The target is a VOC family protein from an unclassified Phenylobacterium.

Target sequence: MARRFACIAKVGRGSHVHRMGDRSEPDIETAQPALRVELFVHDVRRSAAFYRDVLGFEILREAPGGYVSIGRGGAVLGLSSASQLPAGHPVRPEPGRRVGLGVELVVVVDDVAAVRARAVASRQAEITALVDQPWGLTDFRILDLDGYYVRITGRSPVAQS

Starting minibinder sequence: GILDLAKKYPDLKVIHFEVNGNKVYIFYLKEEEDAEKFLDELEEYLEELEKEGKYEKIELEAFRNKNGEGYTIIVILFKR

A model of the two together, with the target as the first chain:
Amino acid sequence: MARRFACIAKVGRGSHVHRMGDRSEPDIETAQPALRVELFVHDVRRSAAFYRDVLGFEILREAPGGYVSIGRGGAVLGLSSASQLPAGHPVRPEPGRRVGLGVELVVVVDDVAAVRARAVASRQAEITALVDQPWGLTDFRILDLDGYYVRITGRSPVAQS
Amino acid sequence: GILDLAKKYPDLKVIHFEVNGNKVYIFYLKEEEDAEKFLDELEEYLEELEKEGKYEKIELEAFRNKNGEGYTIIVILFKR
């Protein structure tokens, strides 16, 4: 039988680079990342459900007033209603314009193909094919409900110490 | 079902879950011979499943994992 398994586009560059610093996996309830990203969205609950169901995020906290924080693998995103931003606010979404220009959210996962399969099965988003990138990792891209651009990428097997 | 087919392969790992009523199965195999045999059986099973008309669409994808660390086979069963 002829070989039926194709490689996704490969990068022939493998290197061993030690990962910078090691971290114990923190308790989600007590973890405070040095950087958090807040997304201003049309519907906080629908966005939280999208990240949970499509990308495997967990709901970390729901605050009075509708703010929700979500997390996956140490990444934390805050979800706030865009309708609460006053006119002229620097991050207020404009009607008919894509949000988040100049920003790409990069989420590192252990099994990119599994995350992509979940996203495809959800039928809730536009999703790219898996691509083996020139820098040695496999990724795919997805737009969330509001148009925020997310790249789901594999974990580097190498790190700098 | 699909999981019964997978049980014939002791080194096969499987995960499965549902999203919006759609079923996802992901199979990991180390050896090419096993992956090819399982894929053959799976394709036959999925063809029969498609004839039953229970699902709107059945997607099957198979590829060799990066760095030659085995093989991944993915099935998505989309509800009507």

Every structure here, and every gain, loss or tie in binding, is a computational estimate rather than a measurement.

Problem: The binder's helical A35 rests against target F5, and its strand residue F78 against target R123. Is A35L+F78V predicted to bind better, worse or equally well?

Solution: Worse. L35 loses steady contact, V78 only grazes target R123, and the binder shifts. Leucine may crowd the site, or valine may be too short.

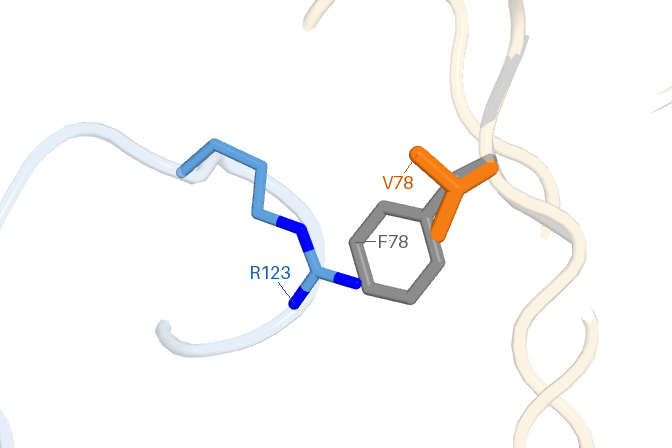
F78V near target R123, with the old binder overlaid on the new pose, the old side chain gray, the new orange and the target blue. Dashes in these pictures mark polar contacts in a single prediction; only those that persist from model to model count as bonds in the text.

Problem: Binder strand residue E56 forms a salt bridge with target R123, which binder F78 also touches. After E56L+F78Y, does predicted binding go down?

Solution: Yes. Y78 keeps the contact, but L56 hardly reaches the arginine. Losing a polar partner for that charge is a plausible cause.

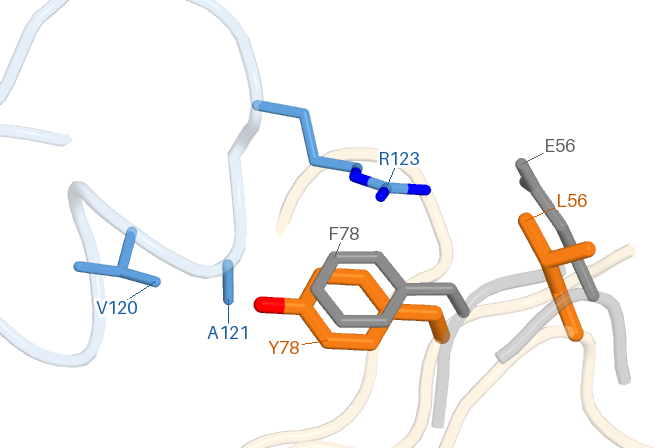
F78Y and E56L near target V120, A121 and R123.

Problem: Binder strand residue E61 brushes target R116, while binder F78 meets target R123. Does E61K+F78K make a better predicted binder?

Solution: No, a far worse one, with no reliable pose. Both lysines may be repelled by the target's arginines.

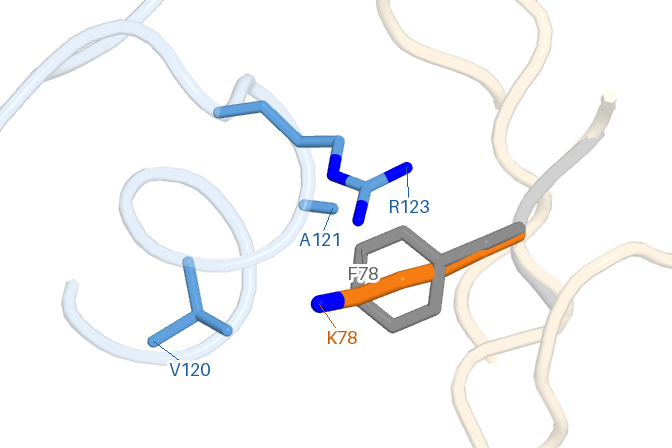
F78K overlaid on the earlier pose, near target V120, A121 and R123.

Problem: On one binder strand, K57 and R64 sit near like charges, target R123 and R3. The R64 backbone also hydrogen-bonds to that of target A6. Is it fair to say that K57L+R64A outperforms the incumbent, the best design so far, in predicted binding?

Solution: No, it underperforms badly and finds no dependable placement. The contacts do not explain this, since removing like charges would seem helpful.

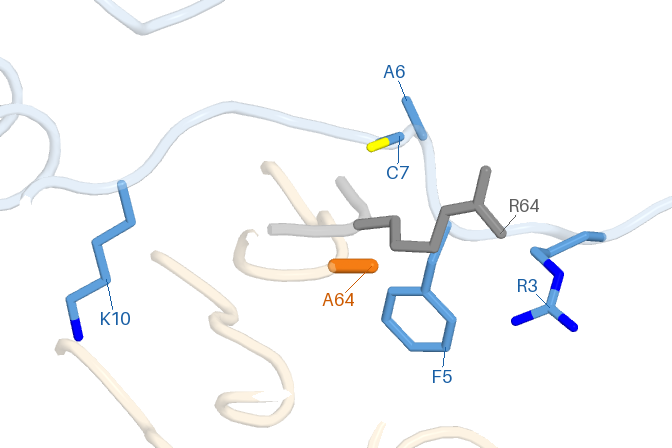
R64A near target R3, F5 and A6.

Problem: Binder strand residue N22 hydrogen-bonds to the backbone of target A121, and F63, on another strand, lies against target I8 and L130. Relative to the incumbent, is N22I+F63Y predicted to be tighter or looser?

Solution: Much looser, with an uncertain pose. Isoleucine's side chain cannot make that hydrogen bond, and tyrosine's hydroxyl may suit the greasy patch poorly.

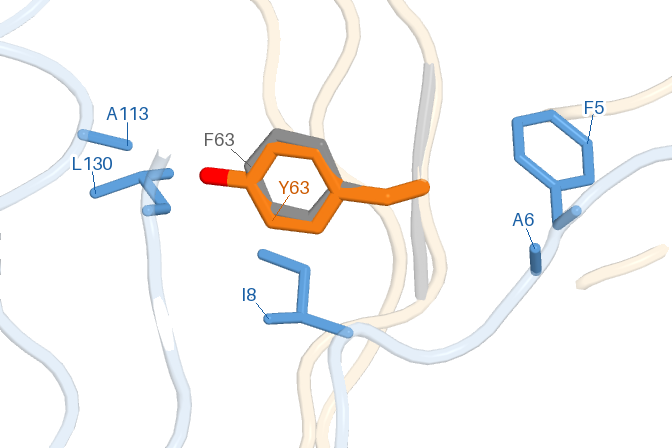
F63Y overlaid on the earlier pose, near target I8 and L130.

Problem: Binder strand residue Y28 hydrogen-bonds to target D111, while L60, on another strand, has no stable target contact. Evaluate Y28R+L60V: better, worse or equivalent in prediction?

Solution: Better, and this mutant becomes the incumbent. R28 forms a salt bridge with target D111, while V60 stays out of contact. The charge pair is the likelier cause, though neither swap is tested alone.

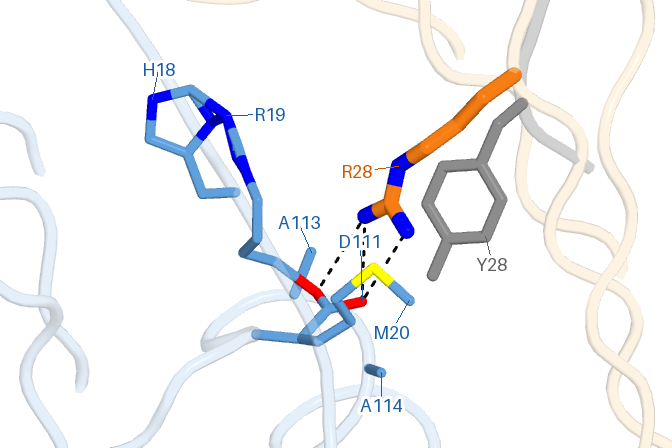
Y28R near target D111, A113 and A114.

Problem: The binder's helical D40 pairs with target R4, and its strand residue I76 covers target V120 and A121. Does modelled binding fall after D40E+I76E?

Solution: Yes, it falls. E40 loses the salt bridge, E76 touches only target V120, and binder L39 and E43 release target R4 as the pose moves. A carboxylate probably fits the nonpolar helix face poorly.

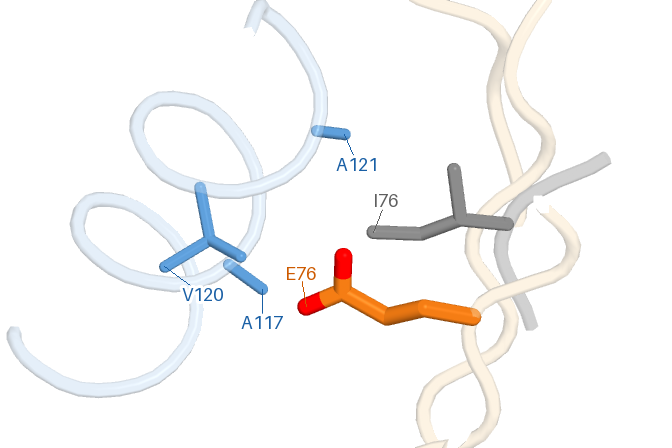
I76E near target A117, V120 and A121.

Problem: Binder loop residue N67 has no lasting target contact, and binder F78 leans on target R123. Does N67Q+F78W improve predicted binding?

Solution: No, it weakens it. Q67 skims target V11, G12 and R13. W78 spreads onto target V120 and A121, while binder I76 loses the latter, so the larger ring may simply displace a neighbor.

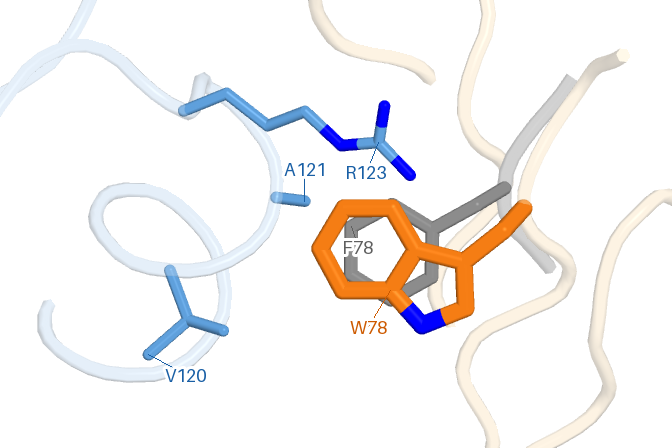
F78W near target V120, A121 and R123.

Problem: Two binder strand residues face a target helix, V19 touching its R118, A121 and S122, and I26 its A114. Is V19L+I26V expected to outperform the incumbent?

Solution: No, it falls far short. V26 retains target A114, but L19 loses target A121. Leucine may be too bulky to sit close to the helix.

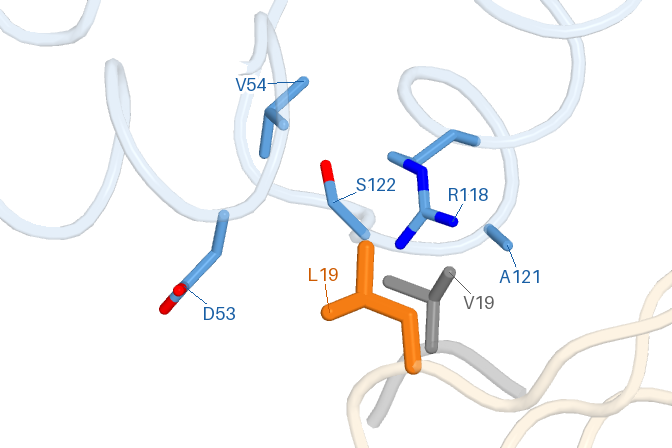
V19L near target R118, A121 and S122.

Problem: Binder N67 makes no regular target contact, and strand residue I74 lightly touches target A113 and A117. Is N67W+I74M a tighter or looser predicted binder than the incumbent?

Solution: Far looser. W67 reaches target P157, and M74 settles against target A113. These added contacts leave the drop unexplained.

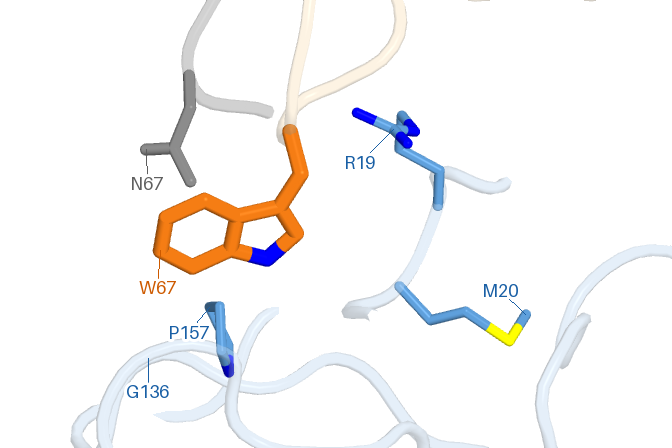
N67W near target R19, M20 and P157.

Problem: The binder's helical E43 forms a salt bridge with target R4. Its loop residue K66 touches target D132 and hydrogen-bonds to the backbone of target G136. How does E43R+K66S rate in prediction: better, worse or equivalent?

Solution: Roughly equivalent, so the incumbent stays. The pose shifts and the bridge disappears, while S66 keeps target D132 and hydrogen-bonds to target T138. The bridge may be dispensable, or the new bond may compensate.

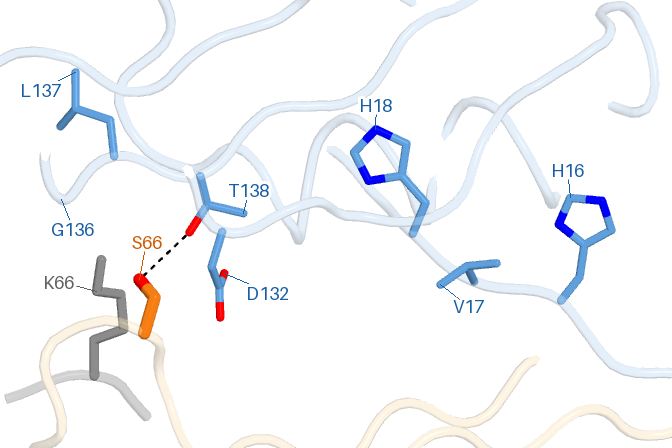
K66S near target D132, G136 and T138.

Problem: Binder strand residue F17 lies against target R118, and binder E56 pairs with target R123. After F17D+E56Q, does computed binding go down?

Solution: No, it stays about level, and neither swap is kept. D17 forms a salt bridge with target R118, and Q56 hydrogen-bonds to target R123. Each arginine retains a partner, which may explain the tie.

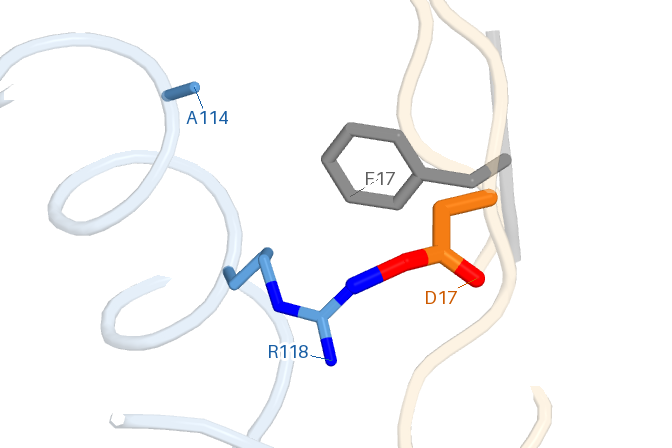
F17D near target A114 and R118.

Problem: Binder E43 bridges to target R4, and binder F63 rests on target I8. Does E43Q+F63I make a better predicted binder?

Solution: No, it is much the same, and the incumbent remains. Q43 hardly touches target R4, I63 keeps target I8, and binder A62 gains a backbone hydrogen bond to target A6. Position 63 apparently tolerates a nonaromatic hydrophobe.

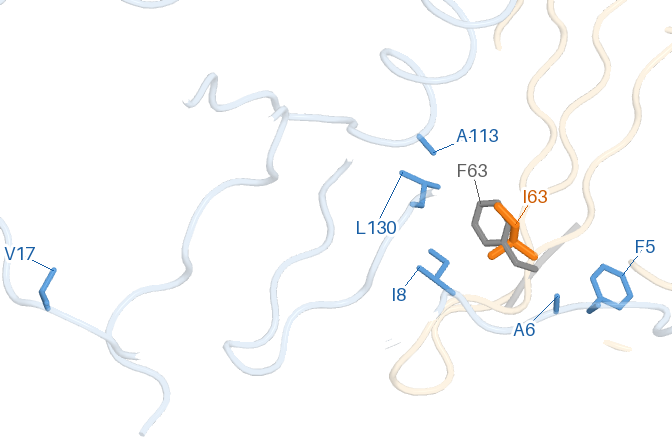
F63I near target I8 and L130.

Problem: Binder V19 nestles against target R118, A121 and S122, and binder F78 against target R123. Is it true that V19Y+F78Q beats the incumbent in predicted binding?

Solution: No, it trails by far, without a trustworthy pose. Tyrosine may overfill the space at 19, while glutamine removes the ring at 78.

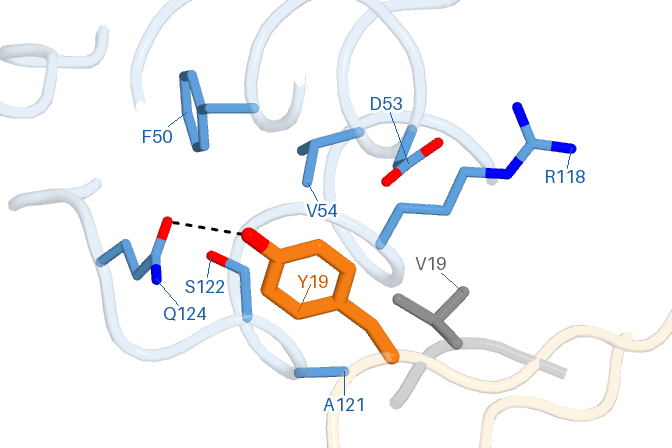
V19Y near target R118, A121 and S122.

Problem: The binder's helical E36 touches target A2 and F5 and makes a backbone hydrogen bond to target R4, while binder E61 grazes target R116. Is E36N+E61N modelled as tighter or looser than the incumbent?

Solution: Looser. N36 keeps that bond and target F5, trading target A2 for M1, and N61 loses contact. Removing two negative charges near target arginines may weaken attraction.

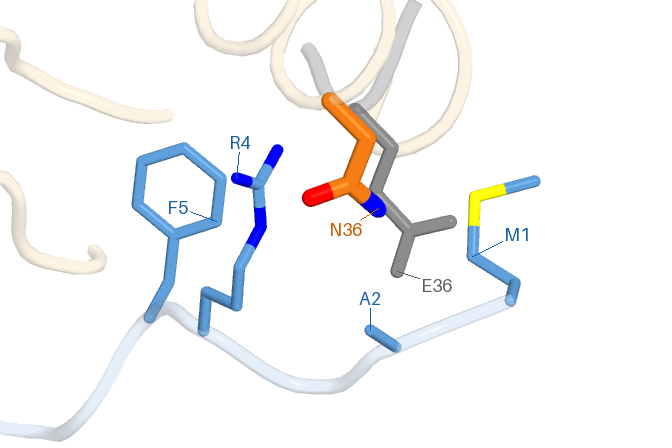
E36N near target M1, A2, R4 and F5.

Problem: Binder V19 contacts target R118, A121 and S122, and binder F78 contacts target R123. Evaluate V19A+F78Y: a better, worse or equivalent predicted binder?

Solution: Better, making it the new incumbent. A19 keeps target R118 and A121, binder N20 now rests on target S122, and Y78 holds target R123. A smaller residue at 19 may ease the fit, consistent with the leucine and tyrosine mutants, though neither swap is isolated.

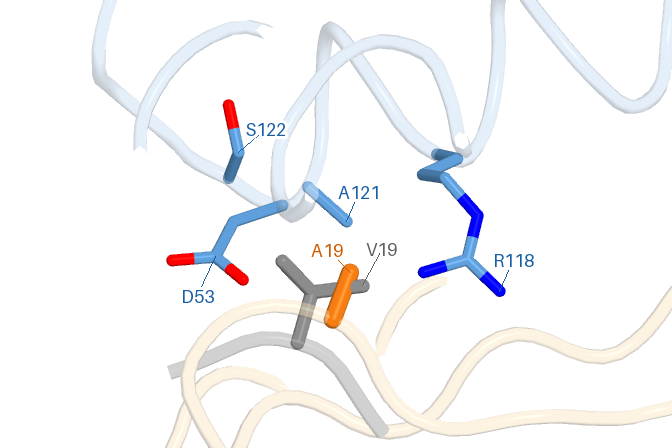
V19A near target R118, A121 and S122.

Problem: Binder R28 forms a salt bridge with target D111, and binder K66 hydrogen-bonds to the backbone of target G136. After R28Y+K66V, does predicted binding go down?

Solution: Yes, sharply. Y28 makes only a hydrogen bond to target D111, V66 touches target A9 instead of G136, and binder F63 loses target L130. Giving up both the charge pair and the loop's hydrogen bond probably contributes.

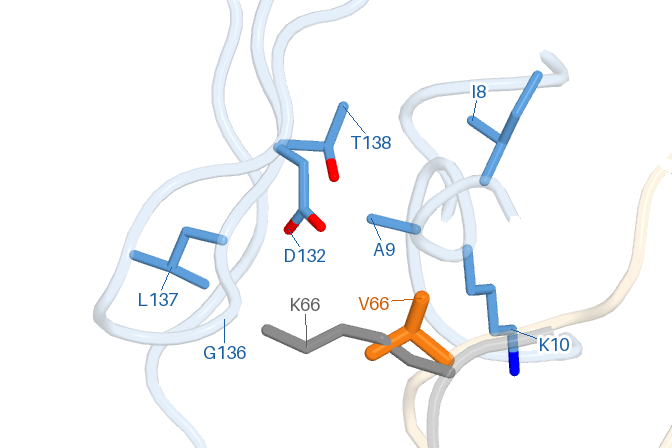
K66V near target A9, D132 and G136.

The best design carries V19A+Y28R+L60V+F78Y, has a confidently modelled interface, and is predicted to bind far better than the start.

Final sequence: GILDLAKKYPDLKVIHFEANGNKVYIFRLKEEEDAEKFLDELEEYLEELEKEGKYEKIEVEAFRNKNGEGYTIIVILYKR

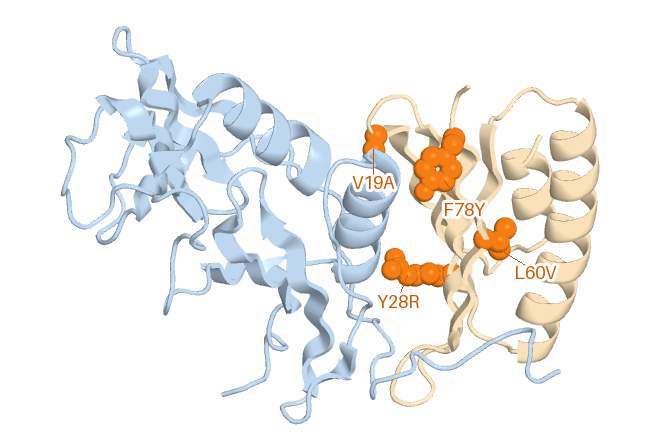
The final complex, with the target pale blue, the binder pale orange and the changed side chains as orange spheres.

Because the swaps come in pairs, single-position preferences are inferences. Against the target helix spanning A113 to S122, the predictions favor a small residue at binder 19 and retaining I26, I76 and the hydrogen-bonding N22. They favor arginine at binder 28 for target D111, and tyrosine or phenylalanine at 78, with a polar partner at 56, for target R123.

Target F5 is cradled by binder A35, L39, A62, Y71 and I73, while target I8 appears to suit a hydrophobe at binder 63. The predictions also favor a hydrogen-bonding side chain at binder 66 and keeping the acidic E36, D40 and E61 near target R4 and R116, whereas binder E43 seems replaceable.

They disfavor bulk at binder 19 or 35, charge at 76, and lysines facing the target's arginines. Extra contacts alone do not ensure better predicted binding.